Mutating a minibinder against a phasin family protein

The starting design is a 94-residue minibinder that lays its first and third helices against the helices of its target, a phasin family protein from Kordiimonadales.

Target sequence: MATKAEASVEKKIEEATEKMTADLKKGFEAFADFFKTPKLDVTSVIEFQKKNIEAAVEANKIAFEGAKAAAQAQIDMTKDAVAKFNDAATEVFSTKSPESSVTKGYEVAQKMFQSNLKGYREVTDLVIASNQKAVAVLQARYTAGVEELKASA

Starting design: SNHFFFNDPYADYFREPNKYYADEITDALKKVTKKAEKKTDDKDVKKKIKKLGKKTKKIIDDLAESAEINPQFIVTLILIIFLLAIVKLLASKN

The binder's first helix runs along the target from Lys68 to Phe93. Its third helix also reaches target Phe85 and Phe93, and covers a largely nonpolar stretch from Pro98 to Tyr120. All structures and binding outcomes here are computational estimates, and none has been measured. Each step mutates the parent sequence, meaning the leading design at that point, and is compared with it.

Q: Step 1 combines D8P and L84P. Binder Asp8 has no lasting target contact, while Leu84 rests on target Gly105, Tyr106 and Ala109. What happens?

A: Predicted affinity falls, and the parent sequence stays. The model cannot place this variant reliably. Both prolines land in helices, where they remove a backbone hydrogen bond donor, so either could disrupt the fold.

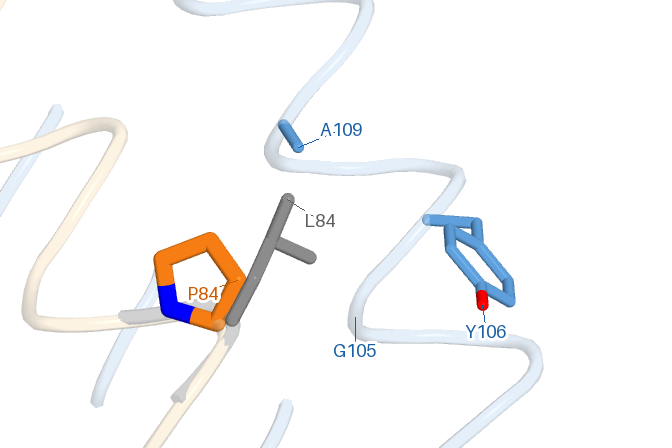
L84P, overlaid on the earlier pose near target Gly105, Tyr106 and Ala109, with the old side chain gray, the new one orange and target residues blue. Only one of the repeated predictions is pictured each time, with dashes for its possible hydrogen bonds; the description keeps to bonds found in a majority of the models.

Q: Step 2 pairs D8N, at that same free position, with F73P. Binder Phe73 touches target Asn116, Leu117 and Tyr120, and its backbone hydrogen bonds to Asn116. How does the pair fare?

A: Predicted affinity is about level, and neither mutation is kept. Asn8 grazes target Phe64, and Pro73 only brushes Asn116. The binder shifts, losing some third-helix contacts but bringing its Tyr10, Leu29 and Thr76 against target Lys68, Phe85 and Met112, respectively, which may compensate.

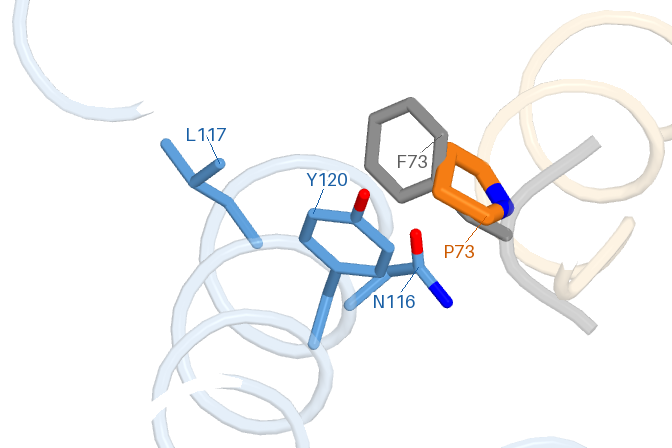
F73P beside target Asn116, Leu117 and Tyr120.

Q: Binder Ala28 sits against target Val82 and Phe85, and Thr76 against target Asn116. What do A28N and T76V do in step 3?

A: The variant is predicted to bind worse and is dropped. Its placement is uncertain. Asparagine may be too large and polar for the greasy site at 28, and valine removes a hydroxyl near a target amide, but the effects cannot be separated.

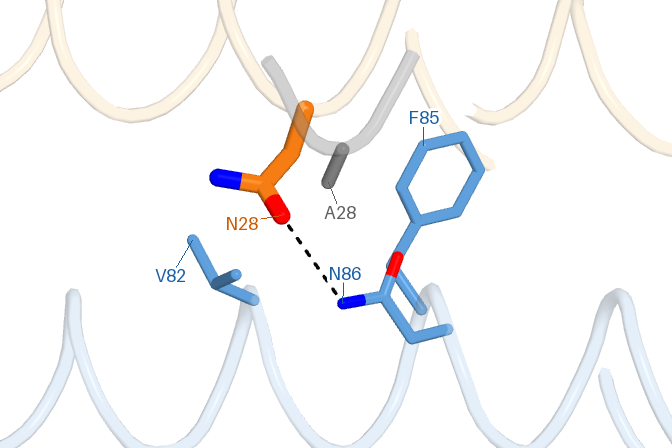
A28N with target Val82, Phe85 and Asn86.

Q: Step 4 makes Y20E and Y21I in the first helix. Binder Tyr20 lies on target Ile75 and Thr78, and Tyr21 on Thr78. What follows from replacing both rings?

A: Predicted affinity rises, and both mutations enter the parent sequence. Glu20 retains target Ile75, while Ile21 meets Gln74, Ile75 and Thr78. Binder Gln72 also gains contact with target Thr78 and a hydrogen bond to Asn116. Smaller side chains may let the helices settle closer, though neither mutation can take sole credit.

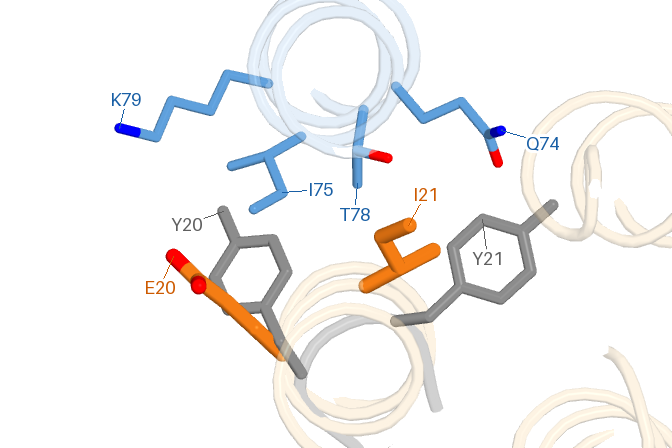
Y21I and Y20E near target Gln74, Ile75, Thr78 and Lys79.

Q: Binder Pro9 just skims target Val9 and Lys12. What does P9L do in step 5?

A: Predicted binding hardly moves, so proline stays. Leu9 settles against target Lys12 and Ile13, but binder Tyr10 loses Ile13. One contact seems to replace another.

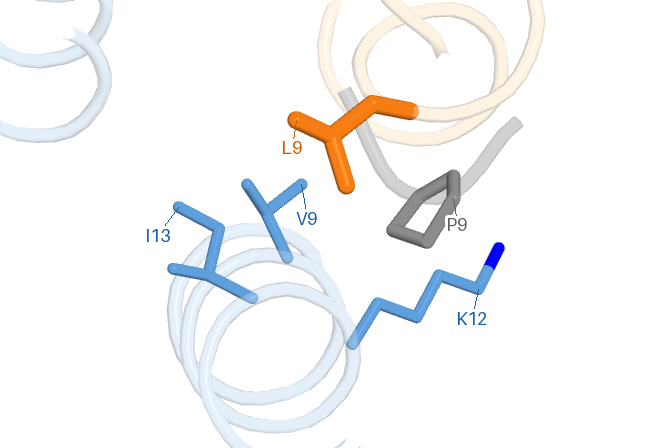
P9L with target Val9, Lys12 and Ile13.

Q: Step 6 brings E24I and P71A. Binder Glu24 touches target Thr78, and Pro71, early in the third helix, touches target Gln74. Which way does the prediction go?

A: This design is predicted to bind better and becomes the parent sequence. Ile24 spans target Thr78, Lys79 and Val82, and the backbone of binder Ala71 hydrogen bonds to Gln74. Isoleucine plausibly suits the methyl and methylene groups here, while alanine supplies the backbone NH that proline lacks. Either or both may contribute.

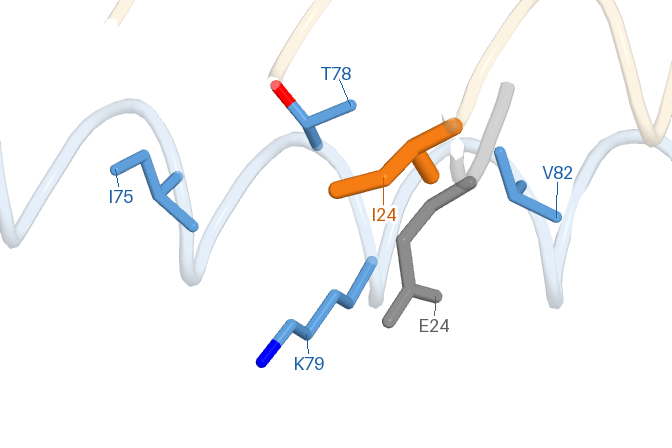
E24I among target Ile75, Thr78, Lys79 and Val82.

Q: Binder Ile21 contacts target Gln74, Ile75 and Thr78. How does its isomer perform when step 7 makes I21L?

A: Predicted affinity falls sharply, and isoleucine stays. Leu21 keeps target Ile75 and Thr78 but misses Gln74, a small difference for so large a drop. Shape is the likely issue, since isoleucine branches next to the backbone and leucine one carbon farther out.

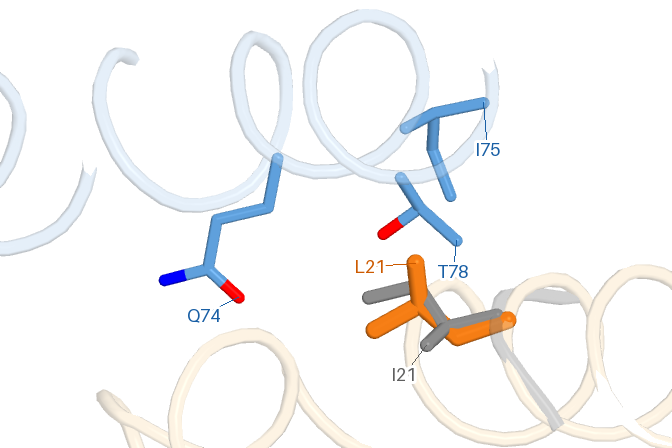
I21L near target Gln74, Ile75 and Thr78, with the old binder overlaid on the new pose.

Q: Binder Tyr10 leans on target Phe64 and hydrogen bonds to the backbone of Asn60. What comes of Y10A in step 8?

A: Predicted affinity is essentially unchanged, and the mutation is not adopted. Ala10 has no persistent target contact, and binder Ile24 loses target Val82. The tyrosine's interactions apparently add little overall.

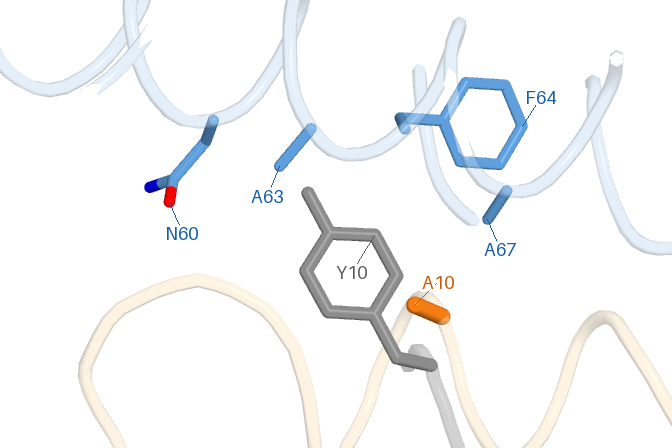
Y10A beside target Asn60, Ala63, Phe64 and Ala67.

Q: Step 9 joins E16I with I21Y. Binder Glu16 grazes target Ala5, and Ile21 lies on target Gln74, Ile75 and Thr78. What is the result?

A: The pair is predicted to bind much worse and is discarded. Ile16 reaches target Val9. Tyr21 keeps Gln74 and Ile75 and hydrogen bonds to the backbone of target Ala71, but loses Thr78. Backbone hydrogen bonds involving target Asn60 and Gln74 also vanish. A poorly fitting ring at 21 would agree with steps 4 and 7, although E16I may share responsibility.

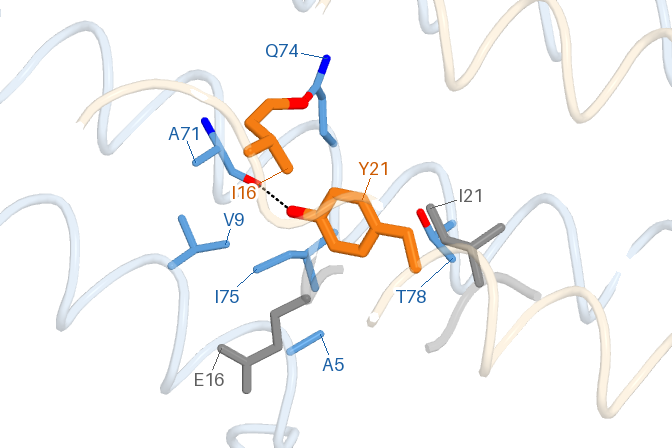
I21Y and E16I with target Ala5, Val9, Ala71, Gln74, Ile75 and Thr78.

Q: Step 10 makes F5L and I80L. Binder Phe5 touches target Asn60, and Ile80 nestles against target Ala109, Met112 and Phe113. How do two leucines compare?

A: Predicted affinity drops steeply, so the parent sequence stands. Leu5 no longer holds the target, while Leu80 keeps the same neighbors. The lost ring or the altered branching could matter, but the contacts do not settle which.

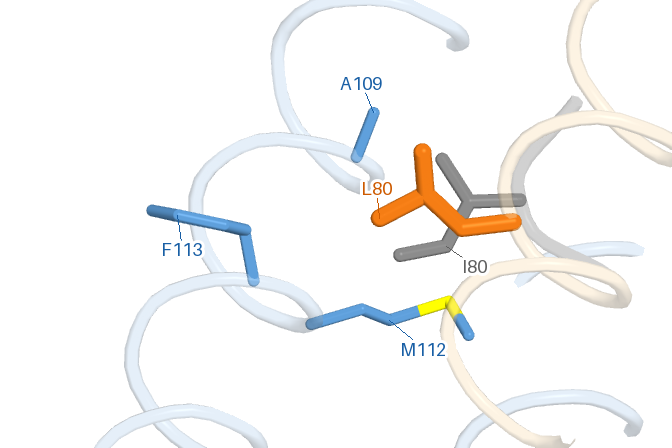
I80L against target Ala109, Met112 and Phe113.

Q: Binder Phe73 meets target Asn116, Leu117 and Tyr120, and Leu84 meets target Tyr106 and Ala109. What happens with F73Y and L84Y in step 11?

A: The variant is predicted to bind far worse and is set aside. Tyr73 loses target Tyr120 and the backbone hydrogen bond to Asn116, and Tyr84 makes no stable contact. Binder Thr76 gains a hydrogen bond to Asn116, but binder Ala71 and Gln72 lose theirs to target Gln74. Added bulk and polarity at either site may unseat the third helix.

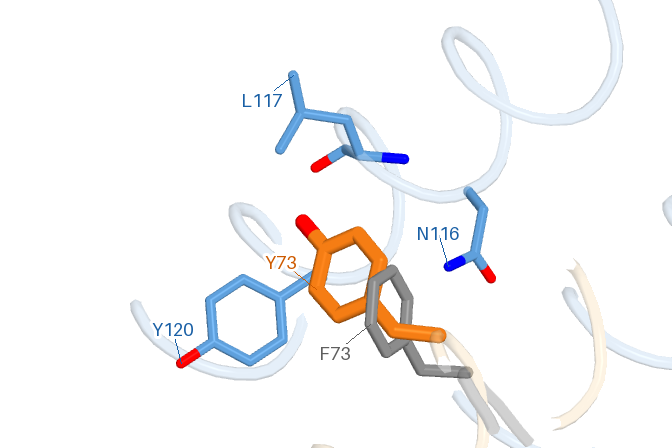
F73Y near target Asn116, Leu117 and Tyr120.

Q: Step 12 tries F6L and A91T. Binder Phe6 touches target Asn60, and Ala91 lightly brushes target Pro98 and Val102. What changes?

A: Predicted affinity stays much the same, and neither mutation is retained. Leu6 comes away from the target, while Thr91 sits more fully against Pro98 and Val102. Both ends of the interface may be tolerant, or the effects may cancel.

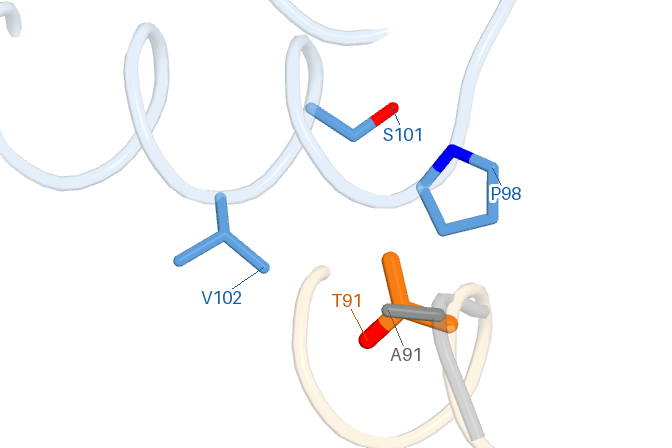
A91T with target Pro98, Ser101 and Val102.

Q: Step 13 makes F73M alone, replacing the binder ring that lies against target Asn116, Leu117 and Tyr120. How does methionine do?

A: Predicted affinity falls a long way, and phenylalanine remains. Met73 keeps target Tyr120 and the backbone hydrogen bond to Asn116, but no longer nestles against Asn116 or Leu117. The backbone hydrogen bonds from binder Ala71 and Gln72 to target Gln74 disappear too. The ring probably steadies this end of the helix in the present pose. It is not a universal requirement, since proline is tolerated in the shifted pose of step 2.

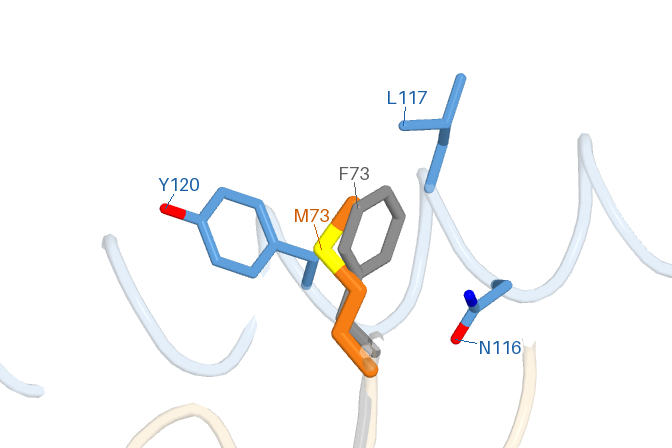
F73M beside target Asn116, Leu117 and Tyr120.

Q: Binder Phe6 rests on target Asn60. What is the effect of F6M in step 14?

A: No real change in binding is predicted, and the parent sequence is kept. Met6 has no enduring target contact, suggesting that the ring contributes little.

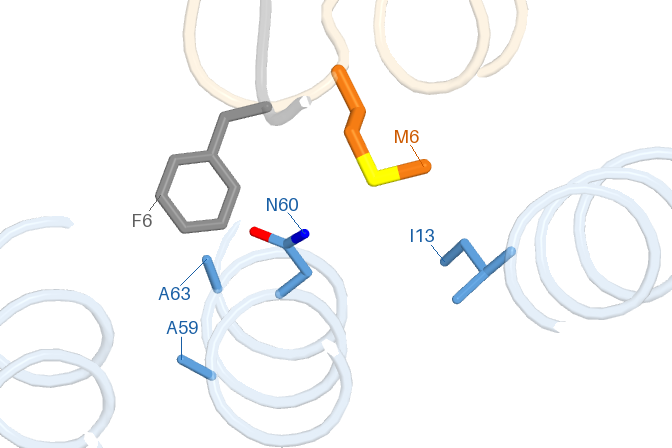
F6M near target Ile13, Ala59, Asn60 and Ala63.

Q: Step 15 combines F6L with L79I. Binder Phe6 touches target Asn60, and Leu79 lies against target Phe85. Where does this leave the design?

A: Predicted affinity holds roughly steady, and neither mutation is carried forward. Leu6 again loses contact, while Ile79 preserves target Phe85. That aromatic surface seems to accept either branching pattern.

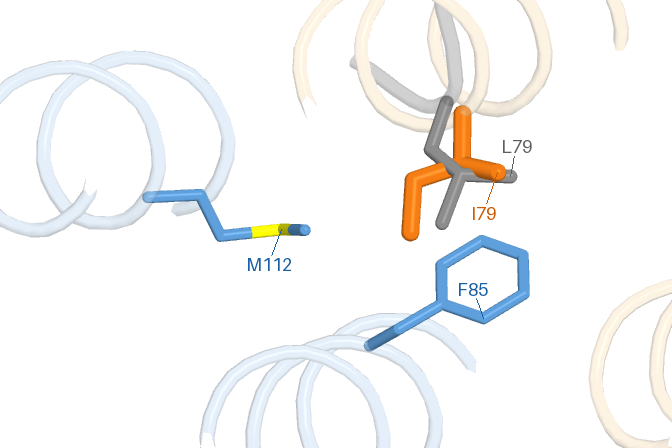
L79I with target Phe85 and Met112.

Q: Binder Pro17, in the first helix, touches target Ala71. What does P17V do in step 16?

A: Predicted affinity rises, and Val17 joins the parent sequence. Valine contacts both target Ala71 and Ile75, and binder Tyr13 and Glu16 gain target Ala71 and Ala5, respectively. Meanwhile, binder Phe14 gives up target Ala71, and Ile21 gives up Gln74 and Ile75, so those contacts are not indispensable. Valine likely covers the nonpolar patch better, and its backbone NH may regularize the helix.

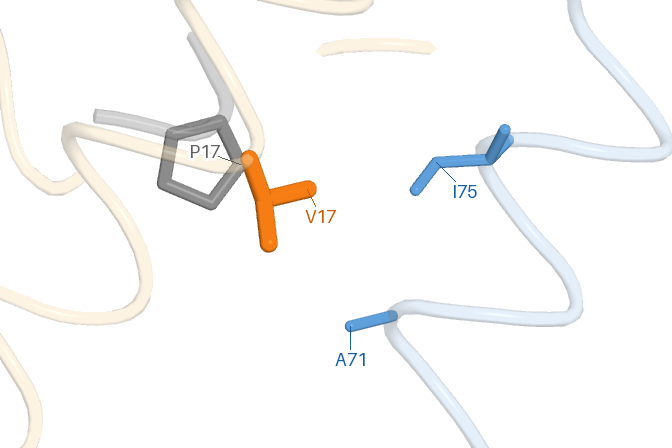
P17V against target Ala71 and Ile75.

Q: Step 17 introduces E16R and L79R. Binder Glu16 sits against target Ala5, and Leu79 against target Phe85. How do the arginines fare?

A: The design is predicted to bind much worse, and both mutations are rejected. No dependable binding arrangement emerges. Burying a charge at 79, where leucine and isoleucine both serve, is a plausible cause, but reversing the charge at 16, near target Lys12, could also hurt.

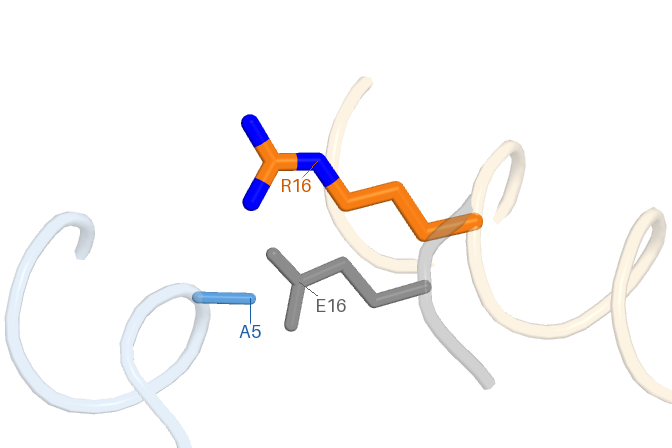
E16R beside target Ala5.

The best design overall is the one from step 16, carrying P17V, Y20E, Y21I, E24I and P71A. It is predicted to bind far better than the starting design, with a confidently modelled interface.

Final design: SNHFFFNDPYADYFREVNKEIADIITDALKKVTKKAEKKTDDKDVKKKIKKLGKKTKKIIDDLAESAEINAQFIVTLILIIFLLAIVKLLASKN

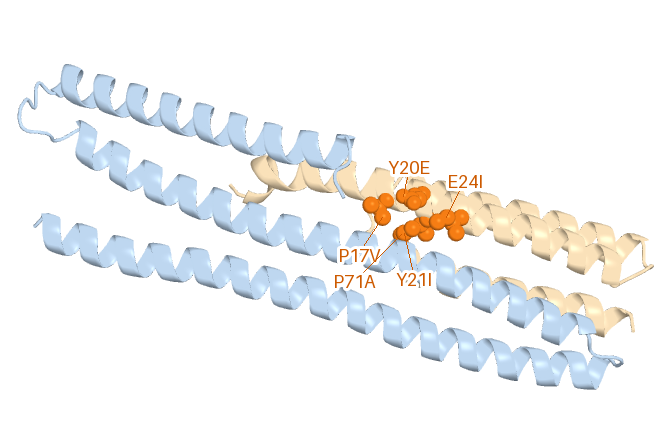
The whole final complex, with the target pale blue, the binder pale orange and side chains that differ from the start shown as orange spheres.

Against this target, the predictions favor compact, nonpolar side chains branched next to the backbone along target Ala71, Ile75, Thr78 and Lys79: binder Val17, Ile21 and Ile24. Single mutations support the choices at 17 and 21, whereas Ile24 arrives with a partner mutation. They also favor Phe73 beside target Asn116 and Tyr120, and designs that preserve hydrogen bonds from the start of the third helix to Gln74 and Asn116.

The modelled nonpolar core uses binder Ala28 and Leu79 at target Phe85, Ile80 at Ala109, Met112 and Phe113, and Leu84 at Tyr106 and Ala109. Binder Val32, Ile86 and Leu90 cover target Phe93, though they are untested. Binder positions 6, 9, 10 and 91 appear more forgiving, and 79 accepts isoleucine.

The predictions most clearly disfavor leucine at binder position 21 and methionine at 73. On the weaker evidence of paired mutations, they also argue against tyrosine at 21, 73 or 84, proline at 84, asparagine at 28, arginine at 79 and leucine at 80.